A methionine on a loop of the target, a lipocalin-like domain-containing protein, lay at the centre of a largely hydrophobic binding site. The starting binder, a nanobody of 120 residues, surrounded it with side chains from its framework and its third binding loop, CDR3. All structures and binding effects described here, however plausible, were predicted rather than measured.

Target sequence: MLLAGCSDSPGSLEGAWTANGPVPMTITFRPGETEAMGVIEHVDYKTAGDSVEVTYKDGLMKGTSMKYVLVDRNTATNPMLTLHRVH

Starting nanobody: EVQLVESGGGVVQPGRSLRLSCAASGFSISDYYMHWVRQAPGKGLEWIGNIDDDGKTSYNPSLKSLVTISRDDSTNTLYLQMNSLRAEDTAIYYCARHLGLGPAFIFDYWGKGTLVTVSS

Backbone model:
């Protein structure tokens, strides 16, 4: 598998991350789902190069997408957030 | 300038009810998804629920029977009604404004919070 494709695998985004912002919070990416603030939402992931696009299939923001760029193994960004890996 | 100011916190006995307020200024709360979030001592943030721009509410499934969110557009105030309070409901309670173009749980403005202590 060379490039893009929707799947339940978060790829390099998998695991727990701290999101920078006015109040820091943890976002965890798992196969087929994310968890933040005690809420699990179901998602699809689409990996293309250094990017992982997360599309929400249910929950508050169903149908929206967020594209994360992996700056390195422990840092990911989108236009609004910088994520730093936790363990 | 956007501001959110929570009030109504305090010490309450277990089993009692409490209504928290969030006074908003600098924007109309009817134009945004507005959220309540809490943080118990030593714990992470926990989402309580929201009210959308159409007035529809959604709740964290673990809390849905204990809380009710409402708003009053004429006073630009968001409310959280909490019933049958327990010691585990002790927390700082925040209201937060959803960033309208962002995905779930991205909030651009937060209040300073109001402390609720449930104690005998």
């Amino acid at each position: 598998m060379l490039l893009a494709g929707c799947s339940d695998s978060p790829g390099s985004l998998e695991g727990a991350w701290t999101a920078n912002g006015p109040v820091p919070m943890t976002i965890t990416f798992r196969p087929g789902e994310t968890e933040a603030m005690g809420v699990i939402e179901h998602v699809d992931y689409k990996t293309a190069g250094d990017s992982v696009e997360v599309t929400y299939k249910d929950g508050l923001m169903k149908g929206t997408s967020m594209k994360y760029v992996l700056v390195d193994r422990n840092t990911a960004t989108n236009p609004m957030l910088t994520l730093h890996r936790v363990h | 300038e956007v501001q959110l100011v929570e009030s109504g916190g305090g010490v309450v006995q277990p089993g009692r009810s409490l209504r928290l307020s969030c006074a908003a200024s600098g924007f109309s709360i009817s134009d945004y998804y507005m959220h309540w979030v809490r943080q118990a001592p030593g714990k992470g943030l926990e989402w309580i629920g929201n009210i959308d721009d159409d007035g529809k509410t959604s709740y964290n499934p673990s809390l849905k029977s204990l809380v009710t969110i409402s708003r009053d557009d004429s006073t630009n105030t968001l409310y959280l009604q909490m019933n049958s309070l327990r010691a585990e409901d002790t927390a700082i309670y925040y209201c937060a404004r959803h960033l309208g173009l962002g995905p779930a749980f991205i909030f651009d403005y937060w209040g300073k919070g109001t402390l609720v202590t449930v104690s005998s």

Numbering runs sequentially along each chain and follows no antibody scheme. That central methionine, target Met37, met the binder's framework residues Val37, Leu45, Trp47 and Trp110, along with Phe105 and Phe107 of CDR3. Its backbone also formed a hydrogen bond with that of Trp47. Every mutant below was made from the best design so far, and all mutations were in the binder.

## Mutant 1: p.Pro103Asp + p.Phe107Leu

In CDR3, Pro103 had rested against target Met66, and Phe107 against target Met37. Replacing both was predicted to be harmful, and the starting design was kept. The mutant could not be placed reliably on the target. A charged aspartate may have been costly beside a nonpolar methionine, though the two mutations could not be judged separately.

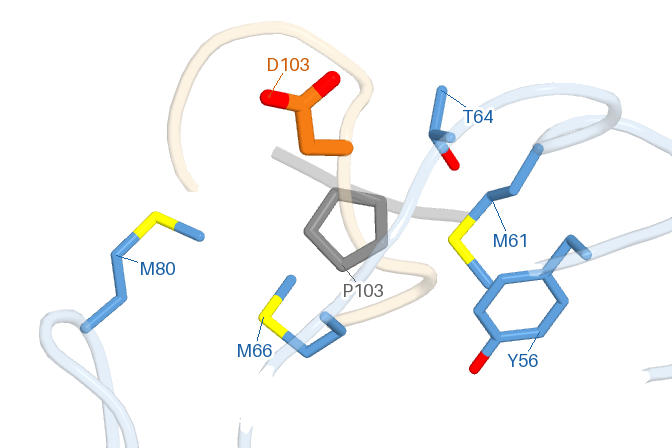
The p.Pro103Asp site is shown near target Met61, Met66 and Met80, with the old side chain gray, the new one orange and target residues blue. In every panel, a dashed line is a polar contact in that particular model; only those that persist from model to model count as bonds in the text.

## Mutant 2: p.Leu101Gly + p.Ile106Leu

Leu101 of CDR3 had no consistent partner, while Ile106 lay against target Leu81. The pair was predicted to be harmless but offered no gain and was not kept. Gly101 grazed target Met61, and Leu106 preserved the Leu81 contact, as seemed reasonable for an exchange between hydrophobic isomers.

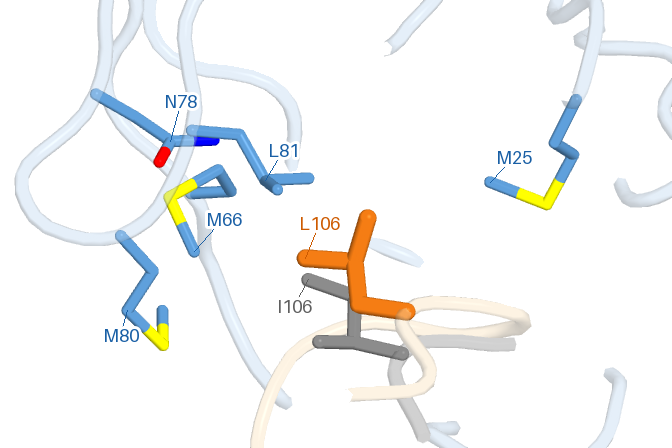
The p.Ile106Leu mutation is shown with target Met25, Met80 and Leu81.

## Mutant 3: p.Tyr33Phe + p.His98Phe

Tyr33 in CDR1 and His98 in CDR3 had each just brushed target Leu60. The mutant ranked about level with the start, which stayed in place. Phe33 retained the faint contact, Phe98 had no regular partner, and binder Ile106 picked up target Met80. Apparently neither new ring reached enough hydrophobic surface to matter.

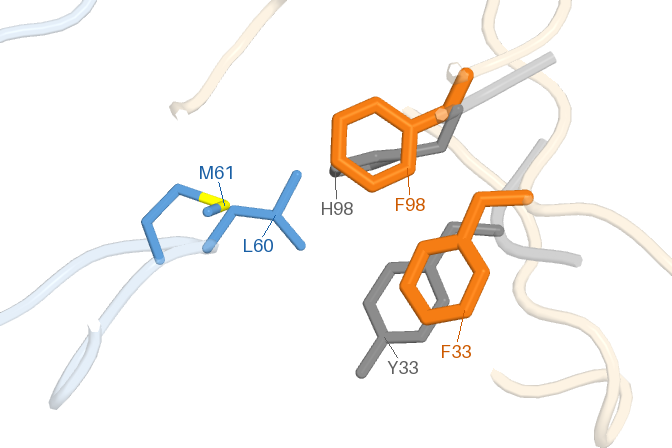
Target Leu60 and Met61 appear beside p.Tyr33Phe + p.His98Phe.

## Mutant 4: p.Tyr33Ala + p.Asn50Trp

Target Leu60 had been touched lightly by binder Tyr33 and more fully by Asn50 of CDR2. These mutations were expected to leave affinity about unchanged and were set aside. Ala33 lost touch with the target, while Trp50 lay against Leu60 as asparagine had. The larger ring found no additional partner, which may explain the lack of gain.

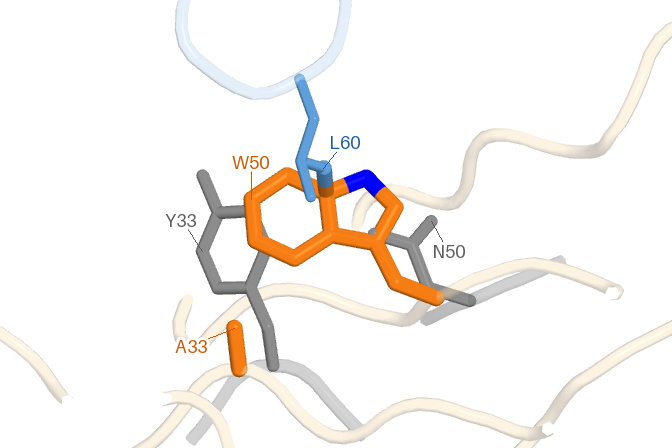
The p.Tyr33Ala + p.Asn50Trp pair is drawn with target Leu60.

## Mutant 5: p.Leu101Phe + p.Phe105Arg

Leu101 had made no lasting contact, whereas Phe105 sat against target Ala36, Met37 and Val39. This combination was expected to hurt and was dropped. No dependable binding arrangement emerged. Arginine was the likelier culprit, since burying its charge among nonpolar residues would strip away water with little compensation, but Phe101 could also have contributed.

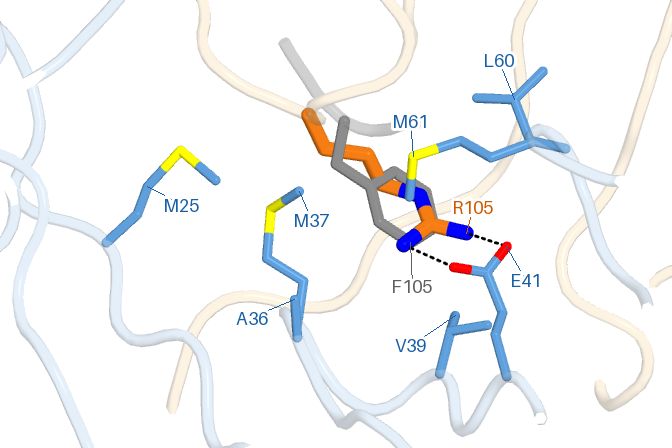
Target Ala36, Met37 and Val39 are shown around p.Phe105Arg.

## Mutant 6: p.His98Asn + p.Ala104Trp

Both CDR3 residues had faced target Leu60, with Ala104 resting on it and His98 only skimming it. The mutant ranked far better and became the best design so far.

Trp104 spread across target Ala36, Met37, Val39, Glu41, Leu60 and Met61, and formed a hydrogen bond to Glu41. Tryptophan's broad ring can cover nonpolar surface while its NH donates to a carboxylate, a good match for this patch. It probably drove the gain, since Asn98 had no stable contact, although neither mutation was tested alone. Elsewhere, binder Trp47 gained target Leu60, binder Phe105 exchanged target Val39 for Ile27, and binder Leu99 lost target Met80.

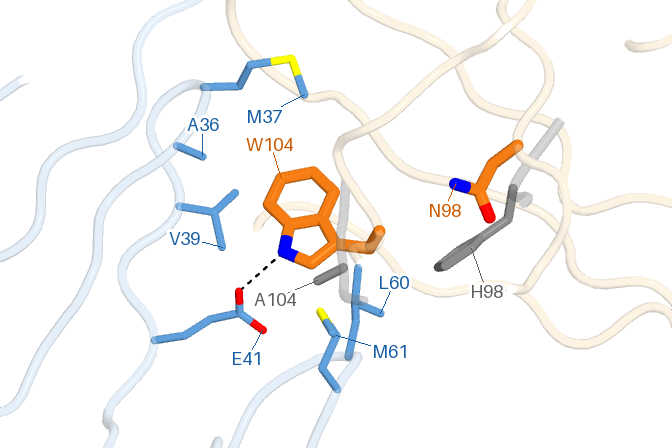
The p.His98Asn + p.Ala104Trp pair is shown with target Ala36, Met37, Val39, Glu41, Leu60 and Met61.

## Mutant 7: p.Gly102Trp + p.Pro103Gln

Gly102 had lightly touched target Met61, Met66 and Met80, and Pro103 had pressed against the latter two. The mutations were expected to reduce affinity and were discarded. Trp102 met target Thr64, and Gln103 met Met61 and Met66. Binder Ser58 and Leu99 also gained target Leu60 and Met80, respectively. These new contacts may have failed to compensate for losing proline's restraint on the loop.

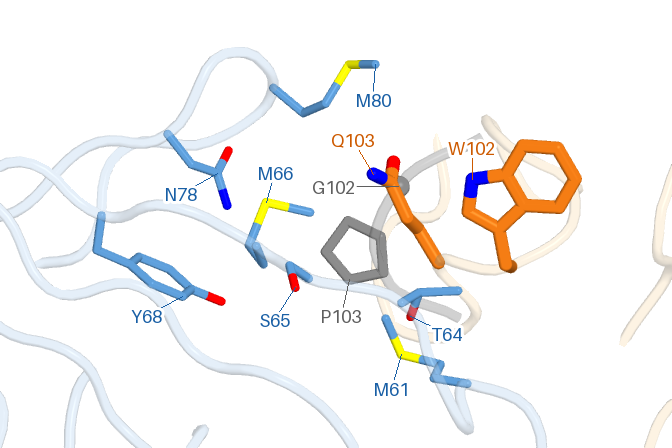
Target Met61, Thr64, Met66 and Met80 accompany p.Gly102Trp + p.Pro103Gln.

## Mutant 8: p.Ser58Ala + p.Pro103Ala

Ser58 in CDR2 had grazed target Leu60, while Pro103 lay on target Met66 and Met80. The pair ranked worse and was not retained. Ala58 behaved much like serine, but Ala103 only brushed target Met61. Although binder Ile106 gained Met80, losing the proline ring's fit and rigidity seemed the likeliest explanation.

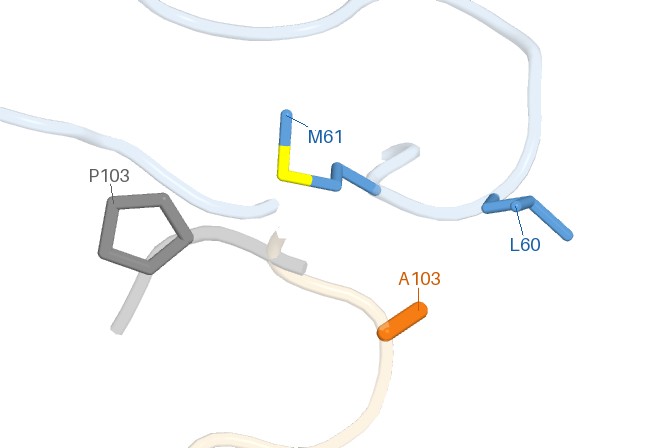
The p.Pro103Ala site is shown near target Leu60 and Met61, with the old binder laid onto the new pose.

## Mutant 9: p.Gly102Val + p.Phe107Leu

Gly102 had skimmed target Met61, Met66 and Met80, and Phe107 had leaned on target Met37. Together the mutations were predicted to be harmful, so neither was kept. Val102 scarcely reached Met80 and Leu107 scarcely reached Met37, while binder Ile106 gained Met80. In this version of the loop, the valine perhaps added too little to offset the looser contact with Met37.

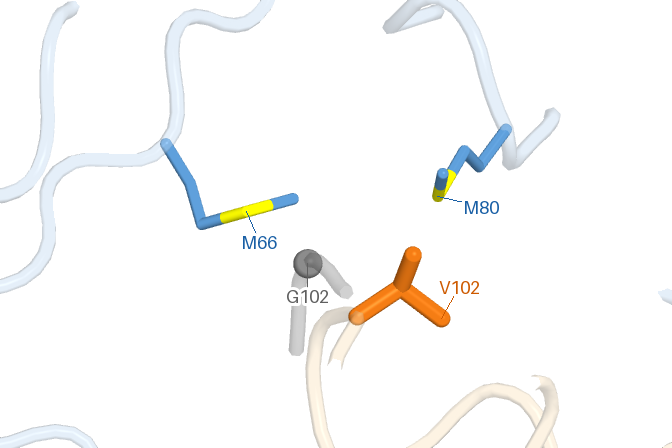
The p.Gly102Val mutation appears with target Met66 and Met80.

## Mutant 10: p.Trp104Lys + p.Phe105Tyr + p.Ile106Thr

Trp104 had covered the patch beside target Glu41, Phe105 had met target Met25, Ile27 and Ala36, and Ile106 had touched target Leu81. This mutant ranked far worse and was rejected. Its position on the target was too uncertain to assign contacts. All three replacements were more polar and probably suited the hydrophobic surface poorly, even though lysine could in principle pair with Glu41.

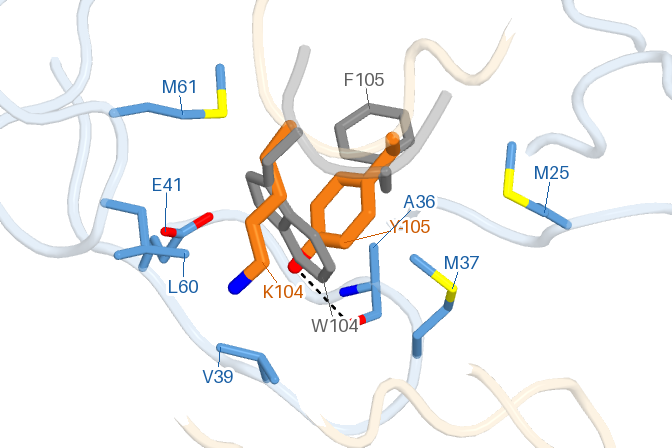
The p.Trp104Lys + p.Phe105Tyr mutations are drawn with target Met25, Ala36, Met37 and Glu41.

## Mutant 11: p.Phe105Met + p.Phe107Asn

Phe105 had nestled against target Met25, Ile27 and Ala36, with Phe107 on target Met37. Exchanging both rings was expected to reduce affinity sharply, and the mutant was dropped. No trustworthy pose was found. Flexible methionine may have been a poor substitute for a flat ring, and polar asparagine a poor neighbour for Met37.

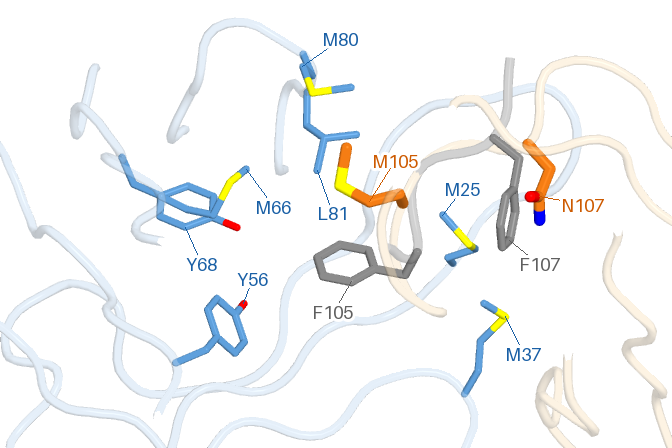
Target Met25, Met37 and Leu81 are shown with p.Phe105Met + p.Phe107Asn.

## Mutant 12: p.Gly102Pro + p.Trp104Ala

Gly102 had only faint contacts with target methionines, whereas Trp104 had a broad footprint and the hydrogen bond to target Glu41. The pair was expected to hurt and was not adopted.

The binder shifted, leaving Ala104 on target Met61 and Pro102 on Met61 and Thr64. Binder Phe105 moved from target Met25 and Ile27 to Val39, while binder Tyr94 and Ile106 gained target Val23 and Met80, respectively. This suggested that the tryptophan had also helped to seat its neighbours.

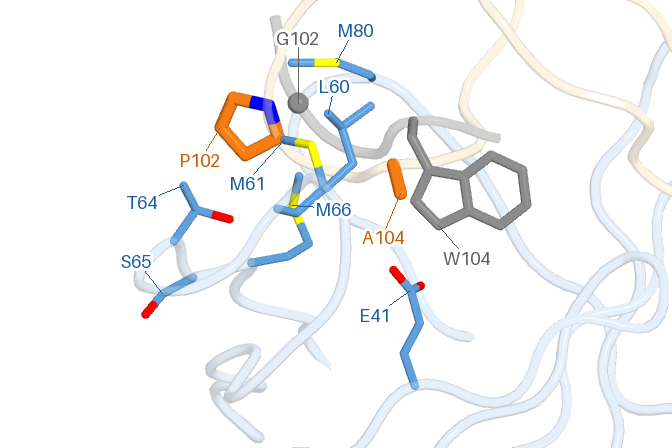
The p.Gly102Pro + p.Trp104Ala pair appears with target Glu41, Leu60, Met61 and Thr64.

## Mutant 13: p.Leu101Gly + p.Ile106Leu + p.Phe107Leu

Leu101 had brushed target Met80, while Ile106 and Phe107 rested on target Leu81 and Met37, respectively. The trio was predicted to be helpful and became the best design so far.

Gly101 still grazed Met80, Leu106 kept Leu81, and Leu107 lightly touched target Pro22 and Met37. These contacts did not explain the gain. Each mutation had appeared earlier in a neutral or poorer mutant, so their value probably depended on the rest of the loop.

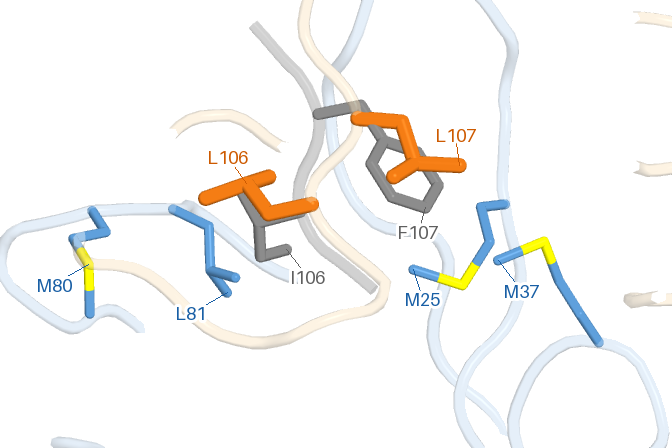
The p.Ile106Leu + p.Phe107Leu mutations are shown with target Met25, Met37, Met80 and Leu81.

## Mutant 14: p.Leu107Ile + p.Asp108Asn

Leu107 had skimmed target Pro22 and Met37, and its CDR3 neighbour Asp108 just reached Pro22. The result ranked worse and was set aside. Both replacements kept those light contacts, and binder Asn60 gained target Val39. The contacts offered no clear cause, though altered branching or the lost charge might have affected the loop's shape.

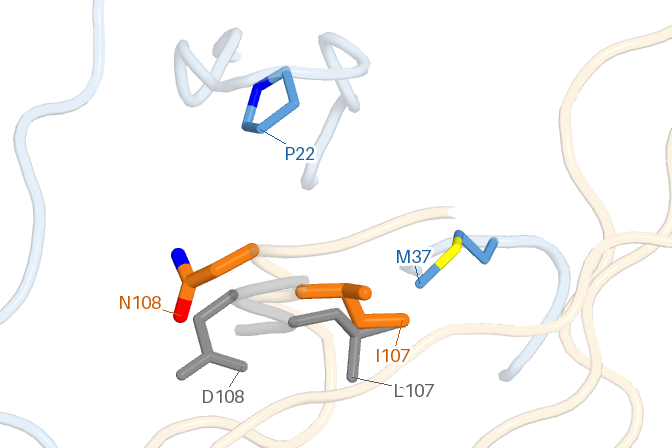
Target Pro22 and Met37 are drawn beside p.Leu107Ile + p.Asp108Asn.

## Mutant 15: p.Phe105Val + p.Leu106Val

Phe105 had contacted target Met25, Ile27, Ala36 and Leu81, sharing the last with Leu106. The two valines were expected to hurt badly and were rejected. The mutant had no reliably defined pose. Valine is hydrophobic but short, which suggested that this stretch needed reach and shape as well as nonpolar character.

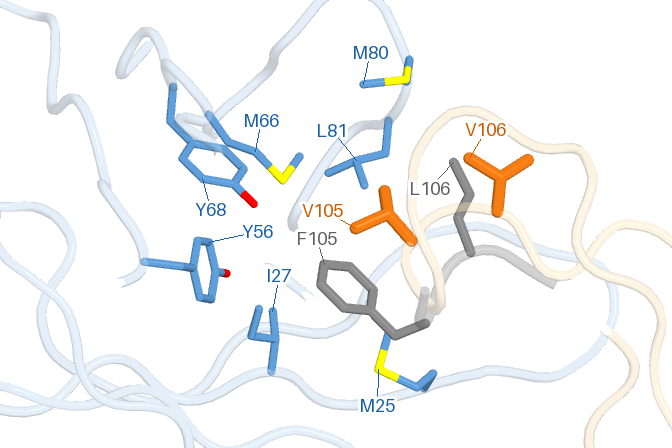
The p.Phe105Val + p.Leu106Val mutant is laid onto the earlier design's pose, near target Met25, Ile27 and Leu81.

## Mutant 16: p.Gly102Thr + p.Trp104Met + p.Leu106Val

Gly102 had grazed target Met80, Trp104 had spanned its hydrophobic patch and bonded to target Glu41, and Leu106 had met target Leu81. This set ranked far worse and was discarded. Thr102 and Met104 only brushed target Met61, although Val106 contacted Met80 and Leu81, and binder Trp47 settled against target Met37. Methionine reproduced neither tryptophan's coverage nor its hydrogen bond, probably the main loss.

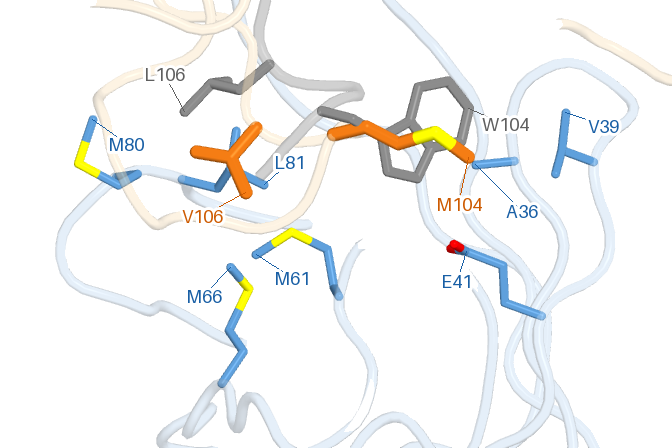
Target Val39, Glu41, Met61, Met80 and Leu81 appear with p.Trp104Met + p.Leu106Val.

## Mutant 17: p.Leu99Glu + p.Gly102Val

Leu99 of CDR3 by now had no regular partner, and Gly102 just reached target Met80. The pair was expected to enhance affinity and was carried forward as the best design so far.

Val102 now lay firmly against Met80, a plausible hydrophobic gain. Glu99 made no persistent target contact and may simply have suited a position facing water. Valine had only grazed Met80 in mutant 9, so its fit apparently depended on its neighbours.

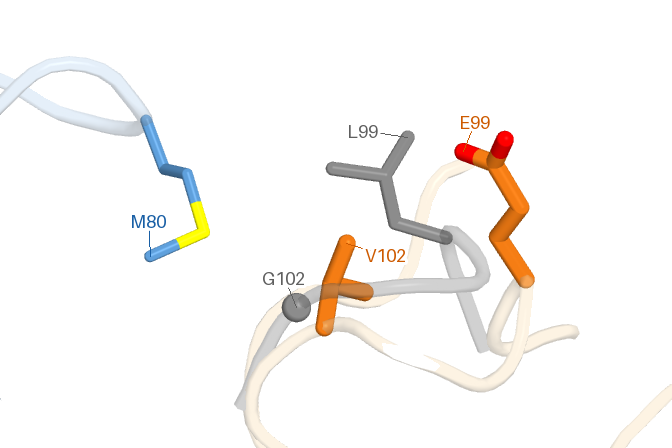
The p.Leu99Glu + p.Gly102Val pair is shown with target Met80.

## Mutant 18: p.Trp104Ala + p.Leu106Ile

Trp104 had covered target Ala36, Met37, Val39, Leu60 and Met61 while bonding to Glu41, and Leu106 had rested on target Met80 and Leu81. Restoring the starting residues was predicted to be very harmful, and the mutant was dropped.

Ile106 kept both partners, but Ala104 only skimmed Glu41 and Met61, pointing to the missing tryptophan as the likely cause. The binder shifted: its Phe105 lost target Met25 and Ile27, and its Pro103 traded Met80 for target Tyr56. New contacts from binder Trp47 to target Met37 and binder Tyr94 to target Val23 evidently did not compensate.

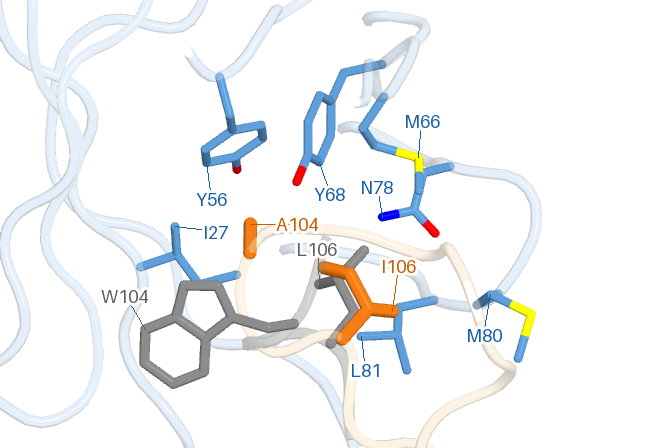
The p.Trp104Ala + p.Leu106Ile pair is shown near target Ile27, Tyr56, Met80 and Leu81, with the old binder laid onto the new pose.

## What the predictions favored

Mutant 17 was the best design overall and ranked far better than the start, with moderate confidence in its predicted interface. It carried p.His98Asn + p.Leu99Glu + p.Leu101Gly + p.Gly102Val + p.Ala104Trp + p.Ile106Leu + p.Phe107Leu.

Final nanobody: EVQLVESGGGVVQPGRSLRLSCAASGFSISDYYMHWVRQAPGKGLEWIGNIDDDGKTSYNPSLKSLVTISRDDSTNTLYLQMNSLRAEDTAIYYCARNEGGVPWFLLDYWGKGTLVTVSS

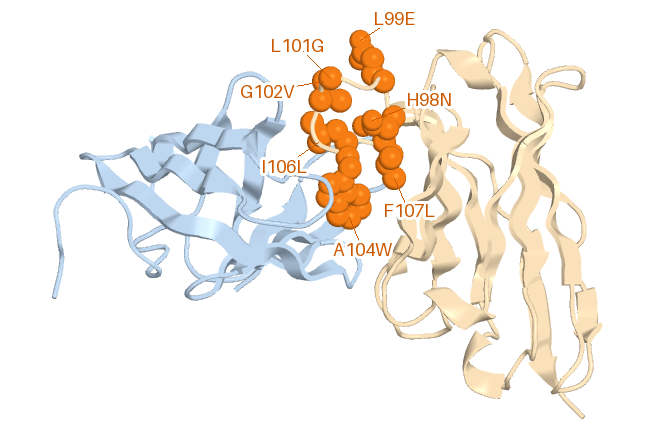
The final complex is shown with the target pale blue, the binder pale orange and side chains that differ from the start as orange spheres.

The predictions favored a hydrophobic CDR3 segment centred on Trp104, whose ring covered nonpolar surface and donated a hydrogen bond to target Glu41. Around it they favored a rigid Pro103 against target Met61, Met66 and Met80, an aromatic Phe105 against target Met25 and Ile27, and leucine or isoleucine at 106 against target Leu81. Binder framework residues Val37, Leu45, Trp47 and Trp110 completed the interface, including the backbone hydrogen bond to target Met37, but were never varied.

The value of binder Val102 and Leu107 seemed to depend on the surrounding loop, while positions 33, 50 and 98 tolerated the replacements tried. Because mutations always came in groups, these individual preferences remained inferences. The predictions argued most consistently against replacing Pro103, shrinking the rings at 104 and 105, or bringing charged or strongly polar side chains into binder positions 103 to 106.